The starting design was a 120-residue nanobody set against a mostly helical patch of a putative 2-succinyl-6-hydroxy-2,4-cyclohexadiene-1-carboxylate synthase from the Bacteroidota/Chlorobiota group. Every structure and binding effect described here was computed, not measured.

Target sequence: MLNYTTTGCTEKPVVCFLHGFMGDSSDWDEITDALSDDAHCIRVDLPGHGQSTGLPSYVYSMEGATQSLADVLDDAGIQDCHLVGYSMGGRVALYFAMNHPERVRSLVLESASPGLTSSADRDARLAVDKERSARIQNDLSGFLKEWYRMPLFKSLARYDLVESMITKRAKNDPDDLARALIGMSVGGQPSLWERLKEMDIPTLACTGALDDKYVKTTRYMAVGSRRMETVIVPDAGHNVHAERPQAFLSHLVYFLSRN

Starting nanobody, numbered sequentially: QVQLVESGGGLVQAGGSLRLSCAASGFFFGGRKMAWYRQAPGKQRELVAAIDLRGSTNYADFVKGRFTISRGNAKNTVYLQMNSLSVEDTAVYYCATIGFFRDSKIDYYWGQGTQVTVSS

The predicted pose of the binder on its target:
Amino acid sequence: MLNYTTTGCTEKPVVCFLHGFMGDSSDWDEITDALSDDAHCIRVDLPGHGQSTGLPSYVYSMEGATQSLADVLDDAGIQDCHLVGYSMGGRVALYFAMNHPERVRSLVLESASPGLTSSADRDARLAVDKERSARIQNDLSGFLKEWYRMPLFKSLARYDLVESMITKRAKNDPDDLARALIGMSVGGQPSLWERLKEMDIPTLACTGALDDKYVKTTRYMAVGSRRMETVIVPDAGHNVHAERPQAFLSHLVYFLSRN
Amino acid sequence: QVQLVESGGGLVQAGGSLRLSCAASGFFFGGRKMAWYRQAPGKQRELVAAIDLRGSTNYADFVKGRFTISRGNAKNTVYLQMNSLSVEDTAVYYCATIGFFRDSKIDYYWGQGTQVTVSS
Repeated sequence: MLNYTTTGCTEKPVVCFLHGFMGDSSDWDEITDALSDDAHCIRVDLPGHGQSTGLPSYVYSMEGATQSLADVLDDAGIQDCHLVGYSMGGRVALYFAMNHPERVRSLVLESASPGLTSSADRDARLAVDKERSARIQNDLSGFLKEWYRMPLFKSLARYDLVESMITKRAKNDPDDLARALIGMSVGGQPSLWERLKEMDIPTLACTGALDDKYVKTTRYMAVGSRRMETVIVPDAGHNVHAERPQAFLSHLVYFLSRN
Repeated sequence: QVQLVESGGGLVQAGGSLRLSCAASGFFFGGRKMAWYRQAPGKQRELVAAIDLRGSTNYADFVKGRFTISRGNAKNTVYLQMNSLSVEDTAVYYCATIGFFRDSKIDYYWGQGTQVTVSS
């Protein structure tokens, strides 16, 4: 059901990659090219993104994305994998690891959080995401220009990535993006904070040093977790694998080599 | 595909020095442990020096401070500076890397080797 791409060596350990909001599986091209002789890489288009469009309504949820990811692994003949998720894809990866721990050898979370603990914060975020979803349906091009100039993404300009991101994200279907934003909103998922203490999967939490919010989030996650190590990457913001791909690769490979 | 090409070998008098280079391509060099091995005629291939992705080094006991492994990640190159060479150092020297997953011997990748000959 979800579109996915495989590269690398089928006889090597599997590493599965999940992109963030408005991304697609090709966001991992540089990373997976570098791993092609060491890993069997699988890259998934999450619901409403890339070629994973026009899906049944139940797929556009954290639960549906999680089940769809399990279906992808089954279709590819994969029993377990190392799972790498960025931002929204990190929330999916964490949710999947907690519900399918036997499928996950290790977990890498890039700029991701376990969700919001307060129901008021979840309600407020869902309201924001509904407003954003309407703007996406009305004018995706205009939304993208405003989105990538937000404080969260200001470091992209340092690396001359803003225009390429806008161009690439404009190829998504606005209606499907809007369905994904609402259905997979952090405001519509349960908090996973309390479940971190129960998770016994080796985990790397990777965050850019310029992403103050997620540096704090990452530190709190590590305190609540049994087997989480953290990396703060200098001179990187929210999208570490795009802004500092060689640093991301170095930390990823070091973590994978020990797990 | 992983490619490792050694250079810098040759004939040198005992007490002399050589610097070996290994140019790497076809993989993420910065994420790999790199090593130099050697094989003298009739002997098994043995580790000389290794350097991990963080720059930490490890040397065989017979090196006794005479050799230095280093890496230039910007040039995708690993080096072996060999000083105070003796006849016992005569061997083919191989650049090597292993896959970052700790699995079978199938993960070893080797260059073609460069001959070092130390004359008395």

The binder's CDR3 laid F100 and F101 on a largely nonpolar surface around target L256. In CDR1, F28 rested near target L249, while R32 formed a salt bridge with target D38. CDR2 placed L53 and R54 against target Y254.

## Variant 1: F101W

Binder F101 sat among target P13, D38, A39, H82 and L256. F101W was evaluated for its effect on binding, and the prediction was favorable, making it the current lead. Tryptophan reached target V15, gave up A39 and hydrogen-bonded to the D38 backbone. Its larger ring probably suits this site by adding both nonpolar surface and an NH donor.

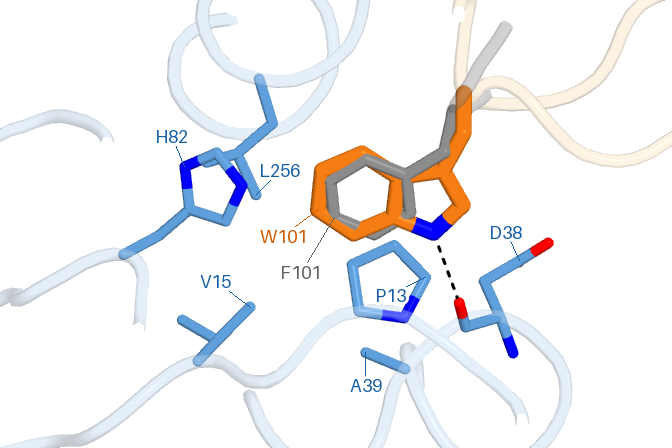
F101W beside target P13, V15, D38 and L256, with the old side chain gray, the new one orange and target residues blue. Only one of the repeated predictions is pictured each time, with dashes for its possible hydrogen bonds; the text follows the consensus of the predictions, so the two can differ.

## Variant 2: Y109N

Y109 in CDR3 hydrogen-bonded to the backbone of target D37. The predicted effect of Y109N was stronger binding, and it was kept. Asparagine made no lasting contact, though binder R32 now packed against target D38. The contacts do not clearly explain the gain.

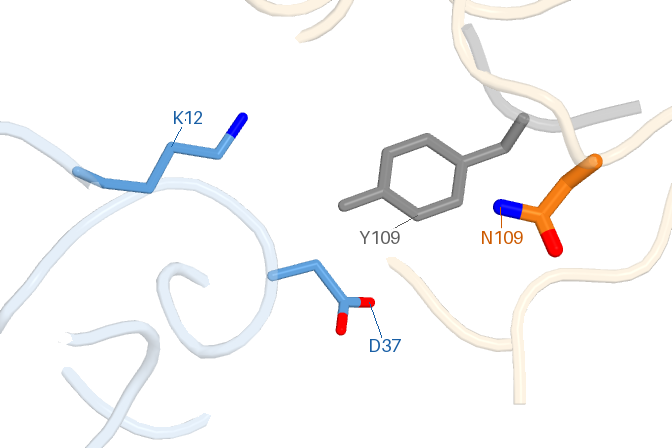
Y109N with target K12 and D37.

## Variant 3: D107P

D107 in CDR3, initially paired with target K12, had no stable partner in the current lead. Introducing D107P improved modelled binding, and it was carried forward.

Proline also stayed off the target, but binder R32 gained a salt bridge to target D37, and the backbones of binder F100 and R102 hydrogen-bonded to target D38 and S257, respectively. Proline's rigidity may have steadied the loop in a useful shape.

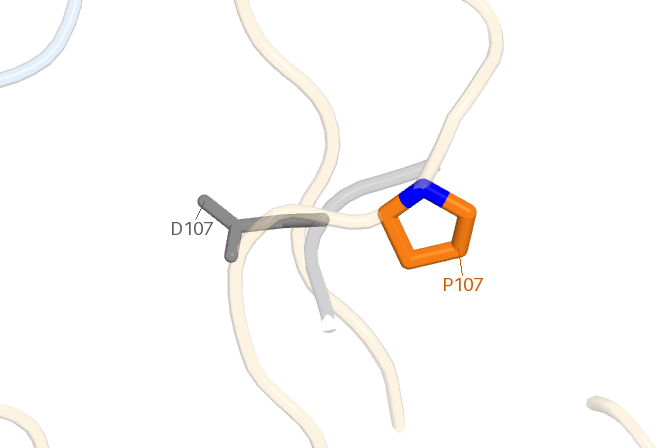
D107P, with no target residue near enough to draw.

## Variant 4: R32Y+L53W+F100I

Binder R32 paired with target D37 and D38, L53 touched target V253, and F100 lay against target L35, D38, V253, L256 and S257. Together, the mutations greatly weakened predicted binding and were dropped. No reliable pose emerged. Lost charge, added bulk and a missing ring could each have contributed.

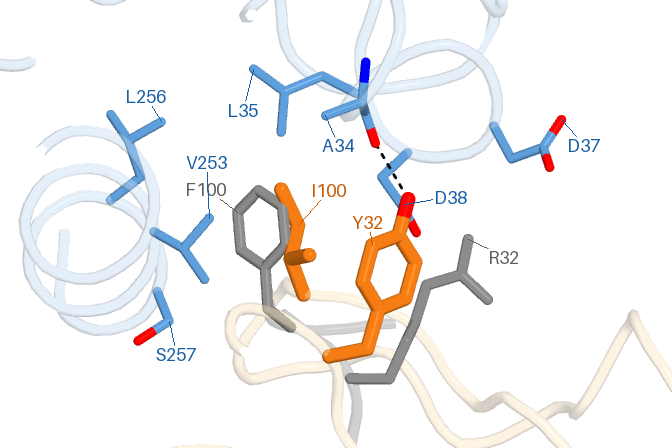
F100I and R32Y with target L35, D37, D38, V253 and L256.

## Variant 5: W101F+Y108E+N109Y

In CDR3, W101 filled the site by target V15, Y108 leaned on target D37 and D38, and N109 had no regular partner. Computed engagement fell relative to the current lead, which stayed in place.

Binder F101 lost target V15 and the hydrogen bond to D38. Binder E108 paired with target K12 but approached the like-charged D38, while Y109 hydrogen-bonded to target D37. The smaller ring and charge repulsion are both plausible costs.

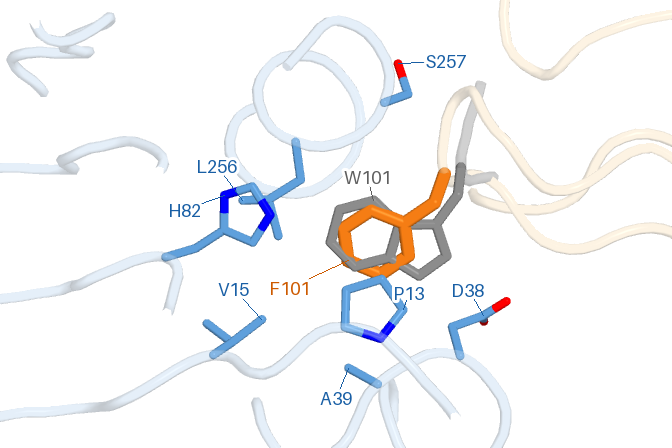
W101F with target P13, V15, D38, H82 and L256.

## Variant 6: R32H+R54L+R102K

Binder R32 bridged target D37 and D38, R54 rested on target Y254, and R102 shared a backbone hydrogen bond with target S257. The binding prediction was strongly unfavorable, and the set was discarded.

Binder L54 and K102 preserved their predecessors' contacts, whereas H32 traded the salt bridges for a hydrogen bond to target D38. That makes the mostly neutral histidine the main suspect, though it was not tested alone.

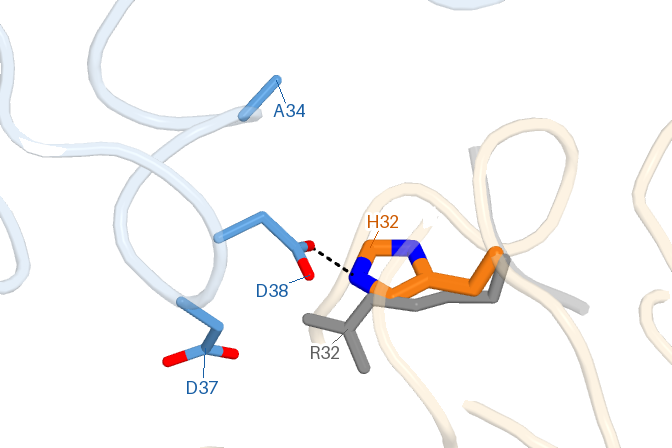
R32H with target A34, D37 and D38.

## Variant 7: F28T

F28 in CDR1 spanned target A34, L249, S250 and V253. The expected effect of F28T was much weaker binding, so phenylalanine stayed. Threonine touched only target Q246 and L249. It was probably too small and polar to cover this helical surface, and a new hydrogen bond from binder R32 to the target A34 backbone did not compensate.

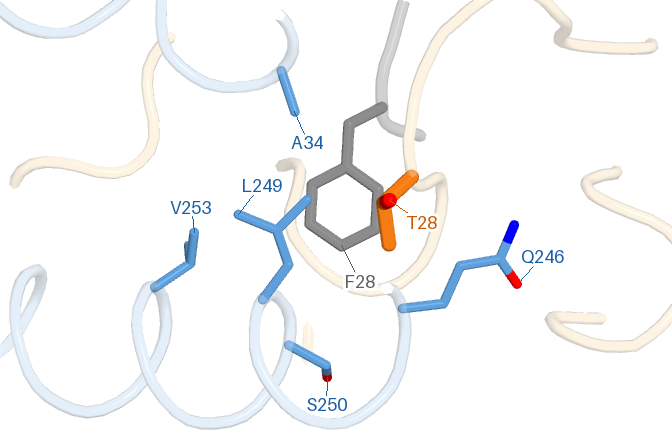
F28T with target A34, Q246, L249, S250 and V253.

## Variant 8: R102T

Binder R102 held target S257 backbone to backbone. Introducing R102T left predicted binding about the same, and it was not adopted. Threonine kept that bond and added another to the S257 backbone, while binder W101 slipped off target V15. A main-chain contact can survive a side-chain swap, which may explain the tolerance.

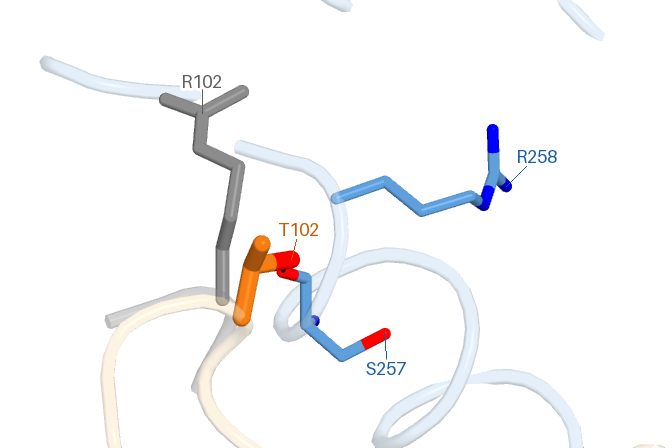
R102T with target S257 and R258.

## Variant 9: F100M

The ring of binder F100 contacted target L35, D38, V253, L256 and S257. F100M weakened modelled binding and was left behind. Methionine lost target L35 and S257 while retaining the rest. A flexible hydrophobic chain apparently filled this space less well than a broad, flat ring.

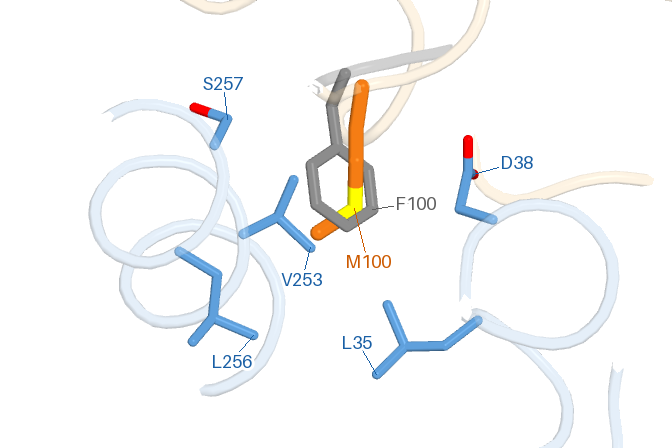
F100M with target L35, D38, V253, L256 and S257.

## Variant 10: W101F

Binder W101 nestled against target P13, V15, D38, H82 and L256. With W101F alone, computed engagement dropped far below that of the current lead, so tryptophan remained.

Phenylalanine lost target V15 and the hydrogen bond to the D38 backbone, and binder R102 let go of target S257. This mirrored variant 1 and supported a role for tryptophan's size and NH. Why variant 5 suffered less with the same mutation is unclear.

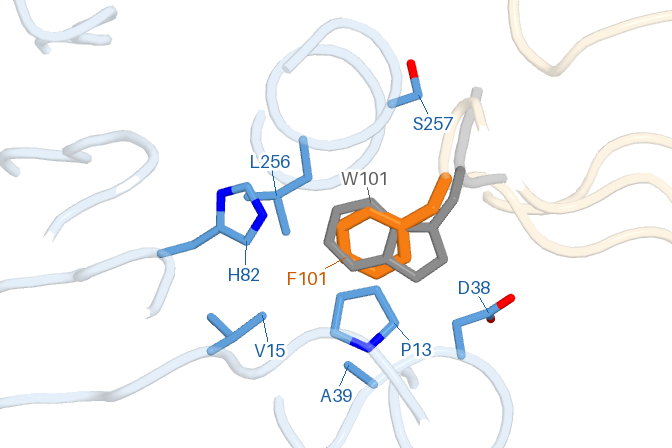
W101F with target P13, V15, D38, H82 and S257.

## Variant 11: L53Y

L53 in CDR2 made a nonpolar contact with target V253. The binding prediction for L53Y was strongly unfavorable, and leucine was retained. Tyrosine left V253 for target Y254, hydrogen-bonding to its backbone and to target S257. Those contacts look useful and do not explain the loss, although the larger ring may have fitted awkwardly.

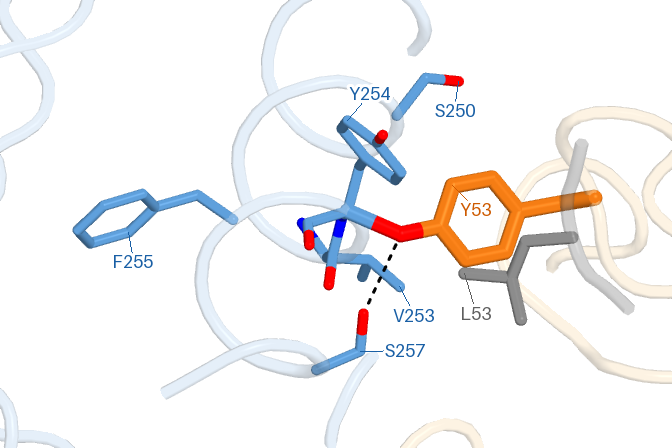
L53Y with target V253, Y254 and S257.

## Variant 12: R32D

Binder R32 offered a positive charge to target D37 and D38. The predicted effect of R32D was far weaker binding, and it was rejected. The complex had no dependable pose. Placing an aspartate beside this acidic loop probably turned attraction into repulsion.

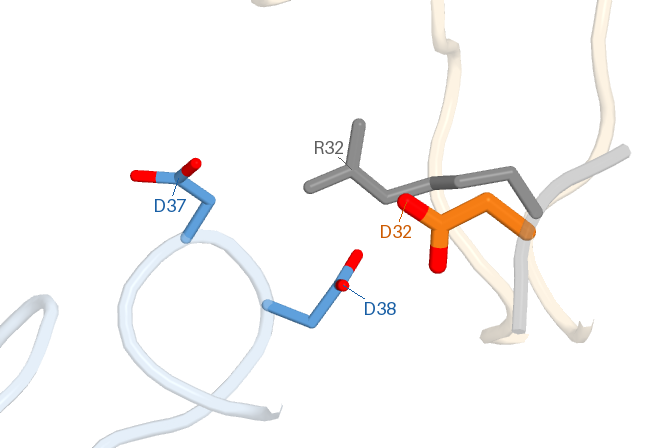
R32D with target D37 and D38.

## Variant 13: G30E+R102P+Y108D

Binder G30 had no consistent contact, R102 bonded to the backbone of target S257, and Y108 lay against target D37 and D38, hydrogen-bonding to the latter. Introduced together, the mutations improved predicted binding, and this variant became the current lead.

Binder E30 hydrogen-bonded to target S250, and P102 settled along target S257, R258 and N259. However, binder D108 sat near the like-charged target D38, R32 lost target D37, and F100 lost its backbone hydrogen bond. The gains presumably outweighed these costs, but no single mutation can take the credit.

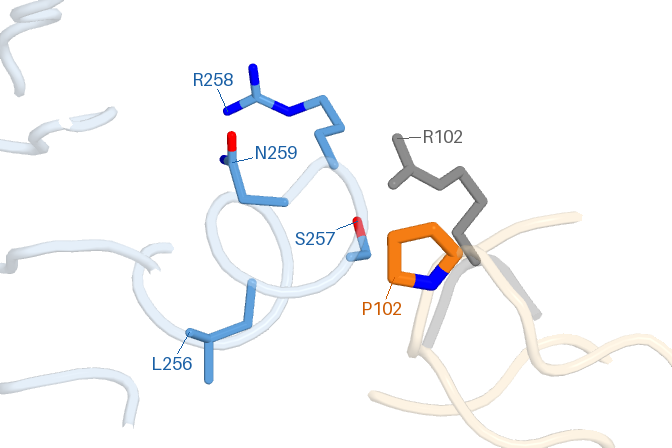
R102P with target L256, S257, R258 and N259.

## Variant 14: R54L+F100P+P102G

Binder R54 touched target Y254, F100 covered the patch around target L35 and V253, and P102 lined the target's C-terminus. The combination sharply weakened computed binding and was dropped. The binder could not be placed with confidence. Removing the aromatic ring while shifting the loop's rigid point may have disrupted CDR3.

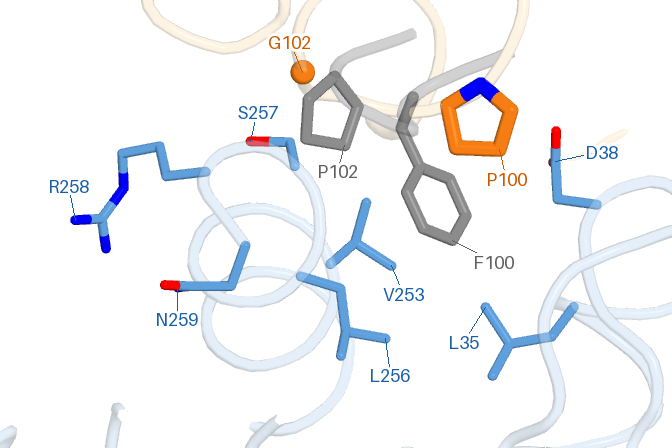
F100P and P102G laid onto the earlier design's pose, with target L35, V253, S257 and N259.

## Variant 15: R54L+W101F+P102R

Binder R54 lay on target Y254, W101 reached target V15 and the D38 backbone, and P102 touched target S257 through N259. Predicted engagement was greatly reduced, so the current lead stood.

Binder L54 kept target Y254, but F101 lost target V15 and the hydrogen bond, and R102 exchanged proline's packing for a bond to the target R258 backbone. W101F likely contributed, given variant 10.

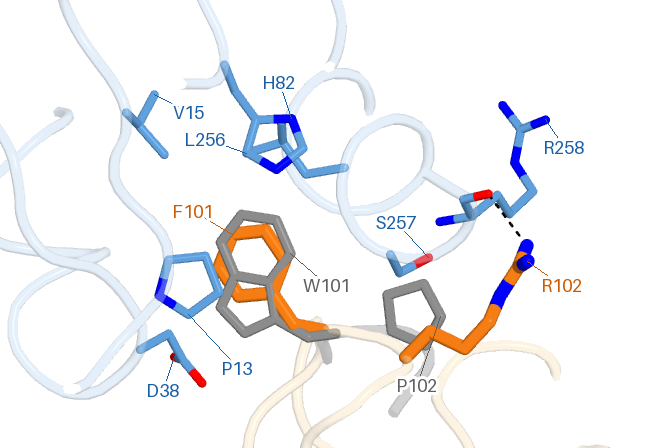
W101F and P102R with target V15, D38, L256, S257 and R258.

## Variant 16: F28S+R32W+G99R

In the current lead, F28 touched target L249, R32 paired with target D38, and G99 only grazed that aspartate. The computed verdict on binding was strongly unfavorable, and none of the mutations was kept. No trustworthy pose was found. The result fitted earlier losses at binder positions 28 and 32, leaving the effect of G99R unknown.

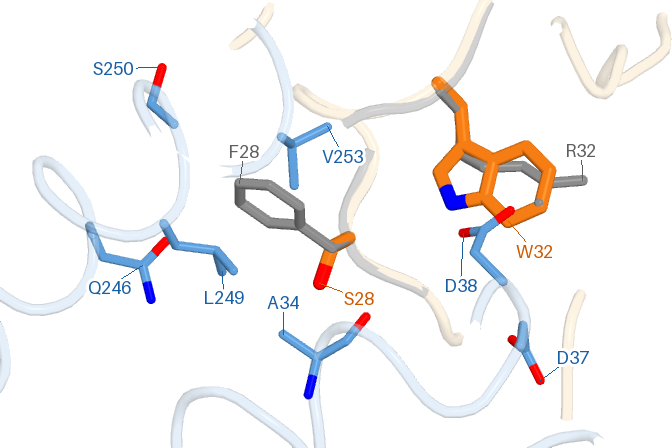
F28S and R32W laid onto the earlier design's pose, with target D37, D38, L249 and V253.

## What this target wants

The best design was variant 13, carrying G30E+F101W+R102P+D107P+Y108D+Y109N. It was predicted to bind far better than the start, with a confidently modelled interface.

Final sequence: QVQLVESGGGLVQAGGSLRLSCAASGFFFEGRKMAWYRQAPGKQRELVAAIDLRGSTNYADFVKGRFTISRGNAKNTVYLQMNSLSVEDTAVYYCATIGFWPDSKIPDNWGQGTQVTVSS

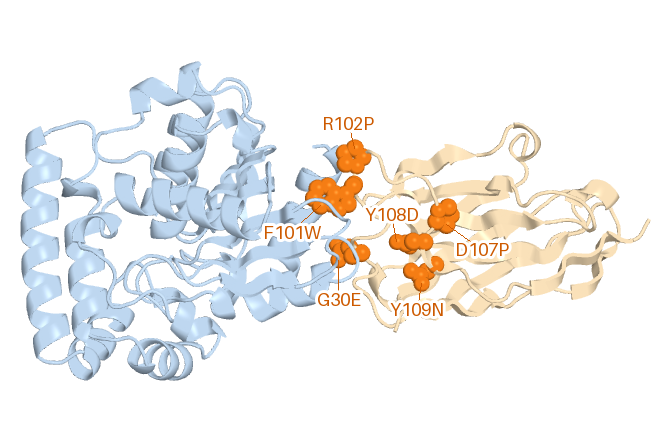
The final complex, with the target pale blue, the binder pale orange and side chains that differ from the start as orange spheres.

The predictions favor an interface carried by aromatic side chains: binder F28 on the helix bearing target L249, F100 between target L35 and L256, and W101 reaching target V15 while hydrogen-bonding to the D38 backbone. They also favor positively charged arginine at binder position 32, facing the target's acidic loop, and leucine over tyrosine at 53, beside target V253.

Around that core, binder P107 and N109 helped without steady contacts of their own, while E30, P102 and D108 were supported only as a group. Binder R54 was never changed alone, so its importance remains open. The predictions argue against shrinking the aromatic anchors, putting a negative charge at binder position 32, or assuming that extra hydrogen bonds will make up for lost nonpolar packing.